Replacing residues in a minibinder against a DUF2833 protein

The target is a DUF2833 domain-containing protein from Nitrobacteraceae.

Target sequence: MRGYVQRATVEDVTYIANHLRQADRDECDAMTGAPPELILPQSVGAGRDVWTFHRGDGLPAGVFGVDPTPLPEVGIVWMVSTDEITKHKFEFLTRCRPYVEALNDKYPIITNMVDARNTLHHRWLKWLGFSFLRRIEQWGARSVPFYEFARMKQTCA

Starting binder sequence: MSELIKIFYEYLAENYDFDEEEEEILEEVLEKLPDFPSSEEDAIEYFMQNSQQIVHLVRLLKRVRQ

In silico complex, binder last:
Amino acid sequence: MRGYVQRATVEDVTYIANHLRQADRDECDAMTGAPPELILPQSVGAGRDVWTFHRGDGLPAGVFGVDPTPLPEVGIVWMVSTDEITKHKFEFLTRCRPYVEALNDKYPIITNMVDARNTLHHRWLKWLGFSFLRRIEQWGARSVPFYEFARMKQTCA
Amino acid sequence: MSELIKIFYEYLAENYDFDEEEEEILEEVLEKLPDFPSSEEDAIEYFMQNSQQIVHLVRLLKRVRQ
């Protein structure tokens, strides 16, 4: 059964937000102090770079995207998922890699913070080619440890 | 550099502890800012909303260029 990626809809993102894996829910709370059910659907819209990954039967399992910053060369990447994503990790990561590369074409530096407790995402970020730059002991609304990570666009010859 | 961008530079340099490399990166960054406000009232709001992120991004650029 082959999963697929499509442009995010409010319905699919709302489903994912209400079924977040615990580590992603904990990270959202640590970062924002706000319920993901209120925050995540606001990321969807025309012109937004946000996509959902679906199981082959259509069930949404993860959402990811990028937000701009004041620096046009830097984008803030993010991703959250349901527990179903762990059953489809190889397929998810291979489907996402071209999107990560395309985001790096648009933003020479893509970066964010990941909760030190969200160890699944640490492994996935490394597999997708992100480097971990430093650990920050007090980050986000809850002042807890996060890692800073980034992916640089490869210089073309 | 516009007069408002120069004021923003001075504000950042007074409120954050930059080394020489970070100052060079900050000047580069400020020259590239899109949609920088043209009125003093909007510029004050921009300073308040964006200073911490811009400082973070300057330091990120230093880290990734190593």

All structures here are predicted, and computation rather than measurement decides whether a change strengthens, weakens or maintains binding.

The first variant combines L33K and L57F in the binder, and it ranks far worse than the starting design. Originally, L33 in helix 2 rests against the target's P70, and L57 in helix 3 against its L71 and V74. The variant cannot be placed reliably on the target. Added charge or added bulk could disturb this nonpolar patch, but the two effects cannot be separated.

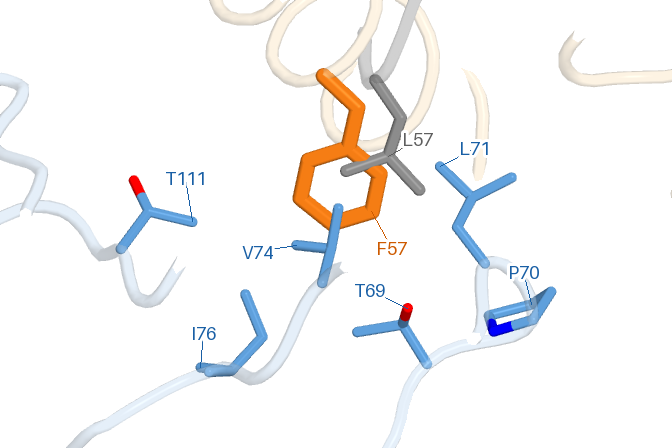
L57F near target T69, P70, L71 and V74, with the old side chain gray, the new one orange and target residues blue. Throughout, dashed lines are the polar contacts of just the one model drawn; a bond that most other predictions lack is treated as absent in the text.

E10D scores about level with the starting design. It shortens an acidic side chain in helix 1, and neither version makes a lasting contact with the target, which probably explains the indifference. The start remains the working design.

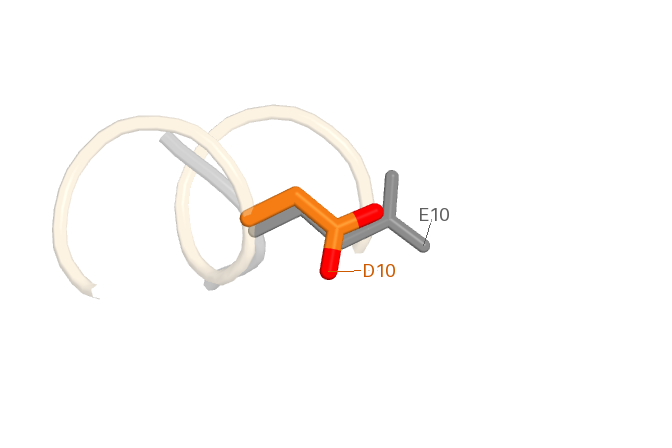
E10D, with no target residue close enough to draw.

R63L is expected to hurt binding. The binder's R63, in helix 3, forms a salt bridge with target E148 and lies against target R134 despite their shared positive charge. Leucine keeps the R134 contact but loses the bridge. That loss seems to outweigh both relief from repulsion and a new contact between binder H56 and target W139.

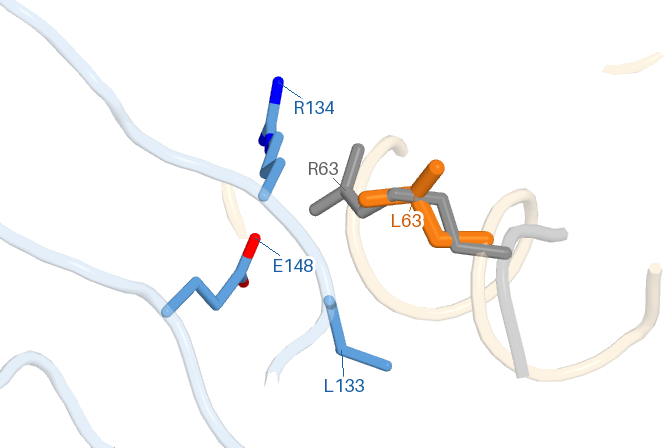
R63L beside target L133, R134 and E148.

Together, Y46R and V64T score far below the working design. In helix 3, Y46 only grazes the target's P70, while V64 sits against its M152. Both replacements add polarity beside nonpolar groups, a possible cause, but the predicted complex is too uncertain to implicate either one.

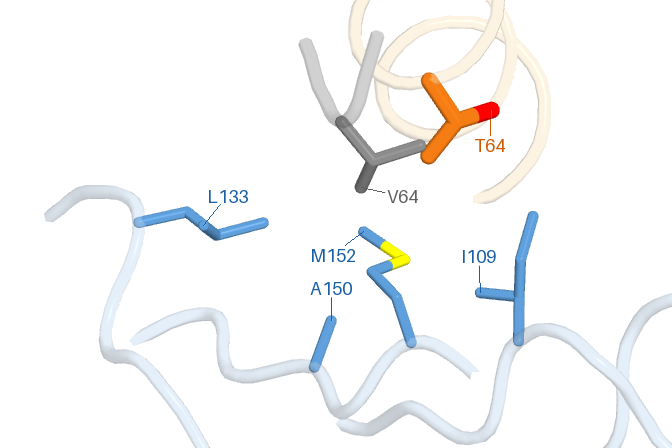
V64T among target I109, L133, A150 and M152.

The pair V29P and I54P is far inferior by the score. The binder's V29 contacts target L71, and its I54 brushes target P70; with the prolines, no dependable binding position emerges. Proline lacks the backbone hydrogen that a helix needs for its hydrogen bonds, so helices 2 and 3 may be distorted.

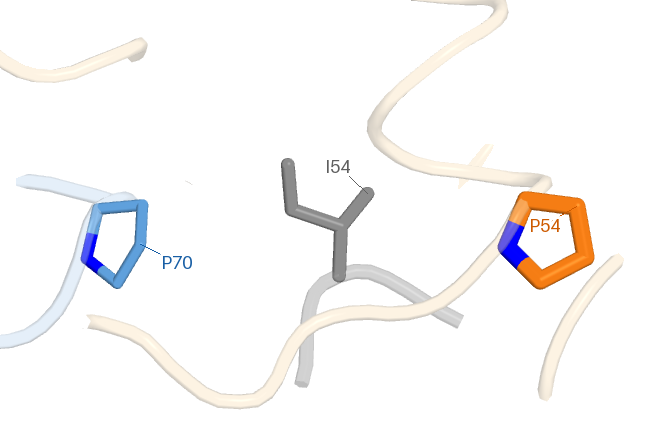
I54P near target P70, with the variant superimposed on the earlier design.

P37A with S38P ranks far better and becomes the working design. These positions lie in the loop after helix 2, and neither holds a steady target contact before or after. Nearby, however, binder K32 gains a contact with target P70, and binder F36 gains contacts with target P68 and T69, while binder Q53 leaves P70. Moving the proline along by one residue may reshape the loop and present the end of helix 2 more favorably, though neither replacement is tested alone.

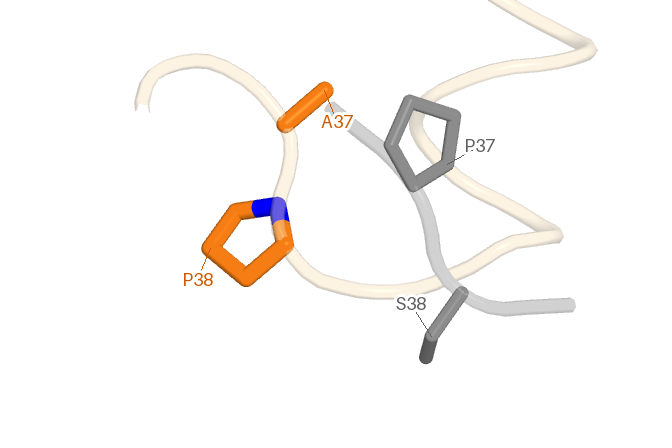
P37A and S38P, with the two binders superimposed and no target residue close enough to draw.

Combining F36K and R63E is expected to hurt greatly. In the working design, F36 covers target P68, T69 and P70, while R63 touches target L133 and R134 and pairs with E148. The variant has no trustworthy placement. Plausibly, lysine is a poor substitute for the ring, and glutamate repels the target's E148, but their shares are unknown.

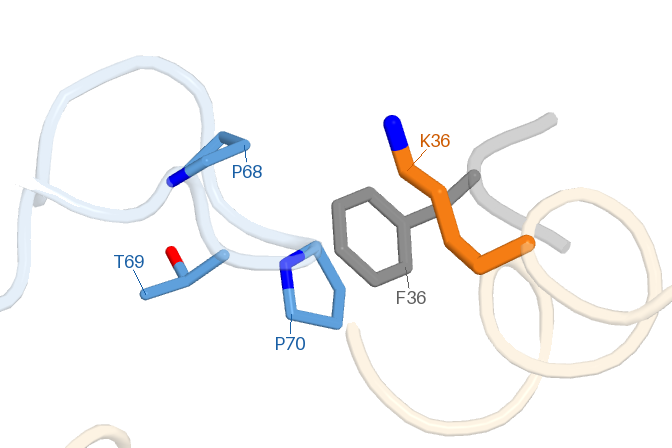
F36K beside target P68, T69 and P70.

F36Q alone scores far below the working design. Glutamine keeps no steady hold on the target's P68 to P70 stretch. Binder N50 and I54 now meet P70, but binder K32 loses target P70 and L71, and binder Q52 loses target W139. The phenyl ring, a good match for nonpolar prolines, appears to support contacts well beyond its own.

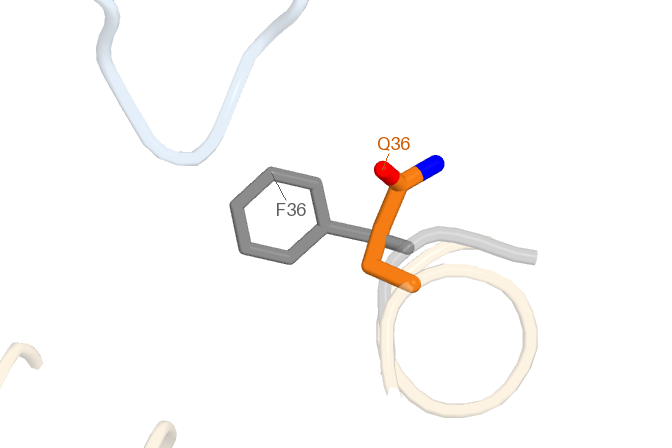
F36Q, with the two binders superimposed and no target residue close enough to draw.

A variant carrying K32I and Q53Y ranks far worse. Beforehand, K32 lies along target P70 and L71, and Q53 touches target I76; afterward, the model finds no convincing arrangement. The branched isoleucine or the large tyrosine may fit badly, even though the neighbors are nonpolar.

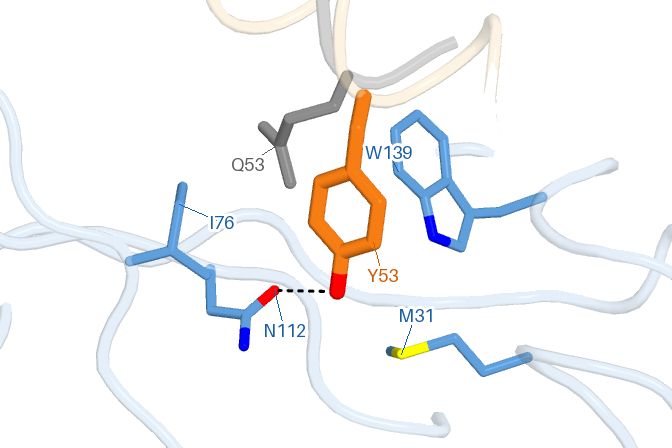
Q53Y near target M31, I76, N112 and W139.

H56N is expected to make little difference and is not kept. The binder's H56, in helix 3, hydrogen-bonds to target T111 and E148 and nestles against M113 and W139. Asparagine gives up T111 but preserves the other three partners, including the hydrogen bond to E148, and binder Q53 picks up W139. A smaller hydrogen-bond donor seems able to do much the same job.

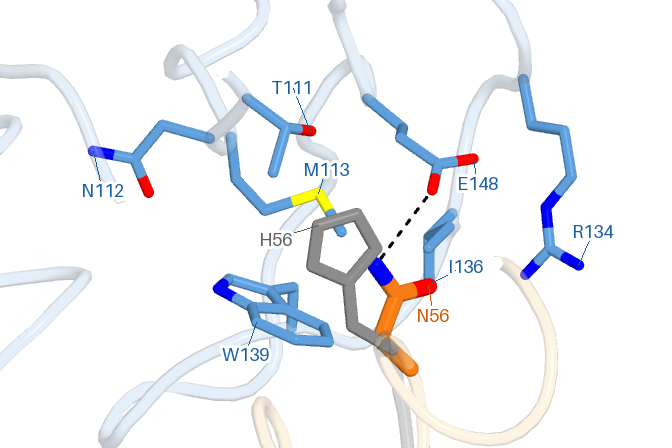
H56N among target T111, M113, W139 and E148.

F36N with L61I is inferior by the score. Asparagine abandons the target's P68 to P70 stretch. In helix 3, L61 had leaned on target L71, whereas isoleucine only skims L71, E73, V74 and I109. The binder shifts: its N50, Q53 and I54 meet target P70, while its K32 and Q52 lose their partners. This resembles F36Q, suggesting that the missing ring contributes, though the effect of L61I is unresolved.

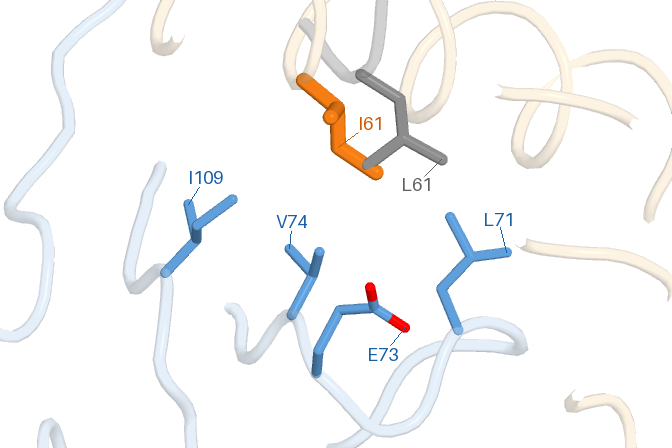
L61I near target L71, E73, V74 and I109.

F36L ranks far worse than the working design. Leucine still touches target P68, T69 and P70, yet binder K32 and L57 both lose target L71. These modest changes do not fully explain so large a drop. Nonpolar character is evidently not enough, and the ring's size and flatness may matter.

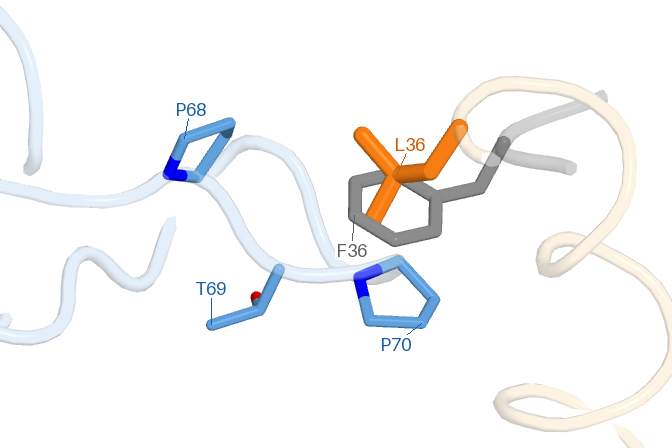
F36L beside target P68, T69 and P70.

K32F and R63Q together are expected to hurt severely. Phenylalanine retains the lysine's contacts with target P70 and L71 and adds P72. Glutamine, however, loses target R134 and the E148 salt bridge, keeping just a glancing contact with L133. Losing the bridge is a likely cost, as with R63L, but K32F may also contribute.

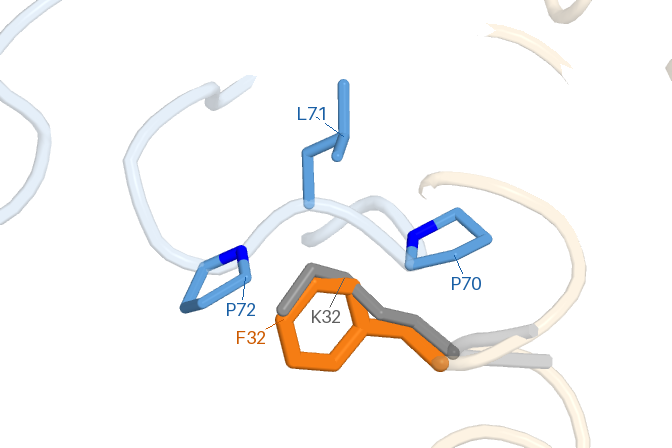
K32F beside target P70, L71 and P72.

V29Y paired with F36Y scores far below the working design. Where valine touched target P70 and L71, Y29 also reaches P72 and hydrogen-bonds to the backbone of P70. Y36, meanwhile, trades target P68, T69 and P70 for P72. The binder moves, bringing its I54 onto P70 and separating its K32 and Q52 from the target. The larger side chains seem to make their new contacts at the expense of the earlier fit.

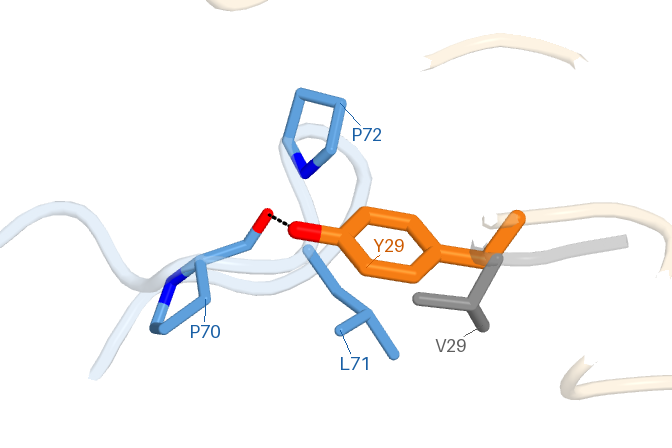
V29Y near target P70, L71 and P72, with the two binders superimposed.

By the score, L61A is far inferior. Leucine reached the target's L71, and with only a methyl group left, the binder has no reliable predicted position. This site probably needs a side chain long enough to reach the target's nonpolar surface.

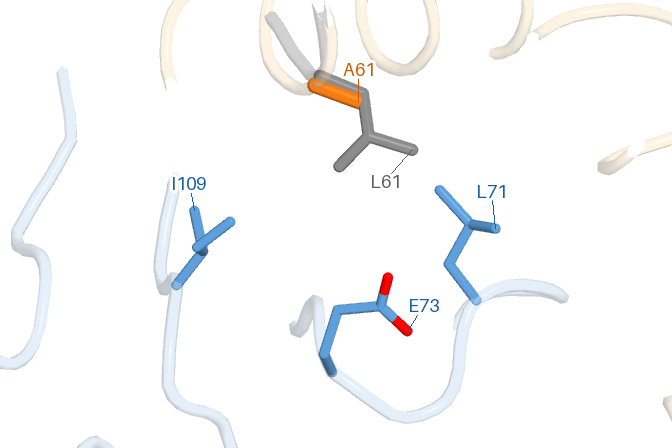
L61A near target L71, E73 and I109, with the variant superimposed on the earlier design.

F36Q returns alongside Y46F, and the variant ranks far worse. Binder position 46 touches target P70 with or without its hydroxyl. Q36 now hydrogen-bonds to the P70 backbone, and binder I54 also meets P70, but binder K32 and Q52 again lose their contacts. These gains apparently cannot make up for the ring at 36.

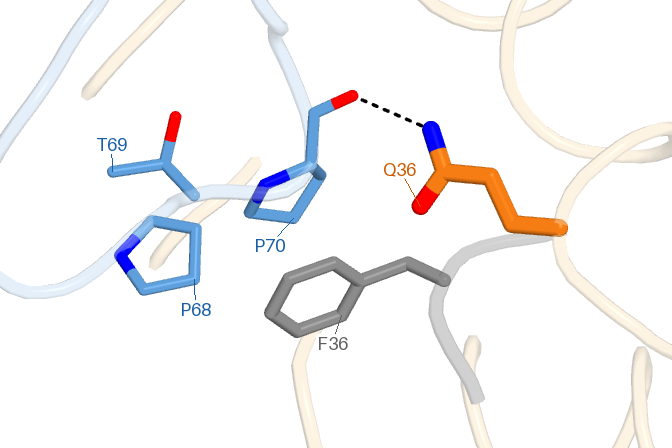
F36Q beside target P68, T69 and P70.

L61K with R65H scores about the same as the working design and is set aside. K61 keeps the contact with target L71, presumably through its hydrocarbon stem, and adds a salt bridge to target E73. H65 loses the arginine's faint contact with E73, while binder K32 and L57 lose L71. The gains and losses may roughly cancel.

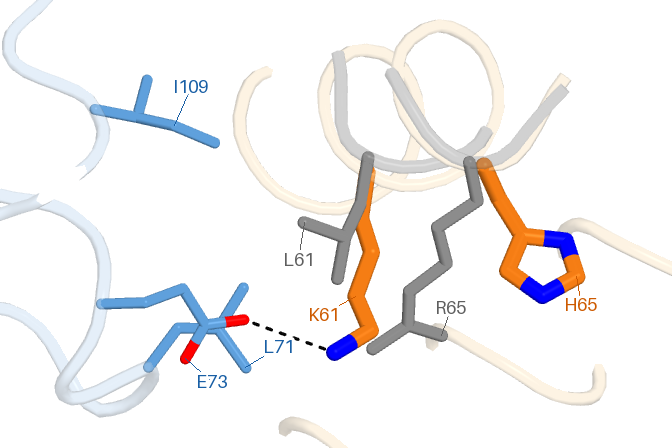
L61K and R65H near target L71, E73 and I109.

L61M is expected to help, and it joins the working design. Methionine holds target L71 and extends to I109, and binder R65 forms a salt bridge with target E73. A long, flexible, nonpolar chain seems to suit this spot, enough to offset binder L57 leaving L71 and binder E28 approaching the like-charged E73.

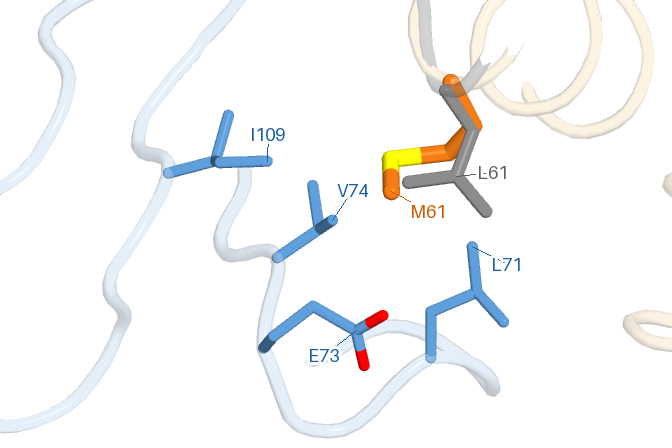
L61M among target L71, E73, V74 and I109.

V29I with P34Q scores above the working design, and both are kept. Isoleucine touches the same target residues as valine, P70 and L71. Position 34 has no steady target contact either way, but neighboring binder L33 gains one with P70. The extra carbon at 29 may fill space better, or removing proline may relax helix 2; the credit cannot be divided.

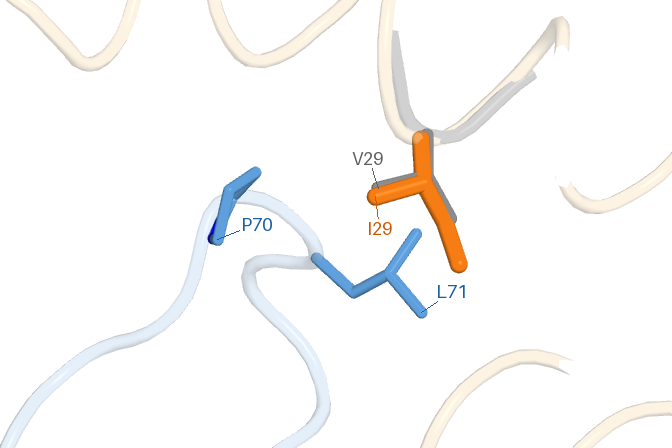
V29I beside target P70 and L71.

This design is the best overall. It carries V29I, P34Q, P37A, S38P and L61M, ranks far better than the start, and has a confidently predicted interface.

Final binder sequence: MSELIKIFYEYLAENYDFDEEEEEILEEILEKLQDFAPSEEDAIEYFMQNSQQIVHLVRLMKRVRQ

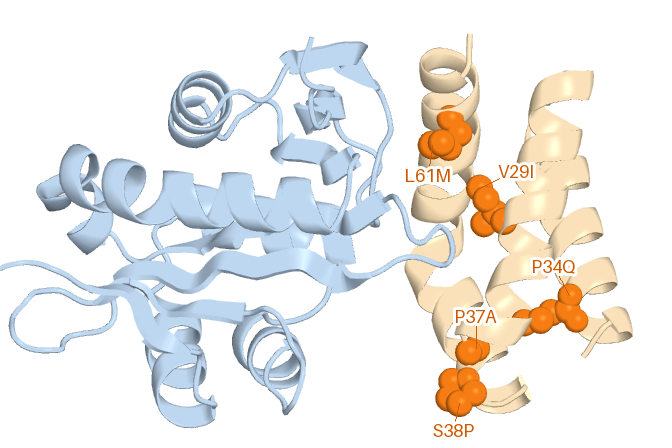
The final complex, with the target pale blue, the binder pale orange and side chains that differ from the start as orange spheres.

The predictions favor a binder that fits closely around the target's P68 to L71 stretch, using I29, K32, L33, F36 and Y46. Phenylalanine at 36 is the clearest preference, since every variant replacing it ranks worse. Position 29 appears to suit a compact, branched nonpolar residue, and the loop after helix 2 does better with A37 and P38, although it makes no steady contact itself.

Along helix 3, the favored design sets nonpolar L57, L60, M61 and V64 against target V74, T111, L71, I109 and M152, with a long side chain preferred at 61. Polar residues complete the interface: binder Q52 meets target W139 and the G140 backbone, Q53 meets target I76, histidine or asparagine at 56 hydrogen-bonds to target E148, and R63 and R65 pair with target E148 and E73. The predictions argue against shrinking position 61 to alanine or removing the positive charge at 63. Less certainly, because they are tested only in pairs, they discourage prolines within the helices and new aromatic residues at 29, 32, 53 or 57.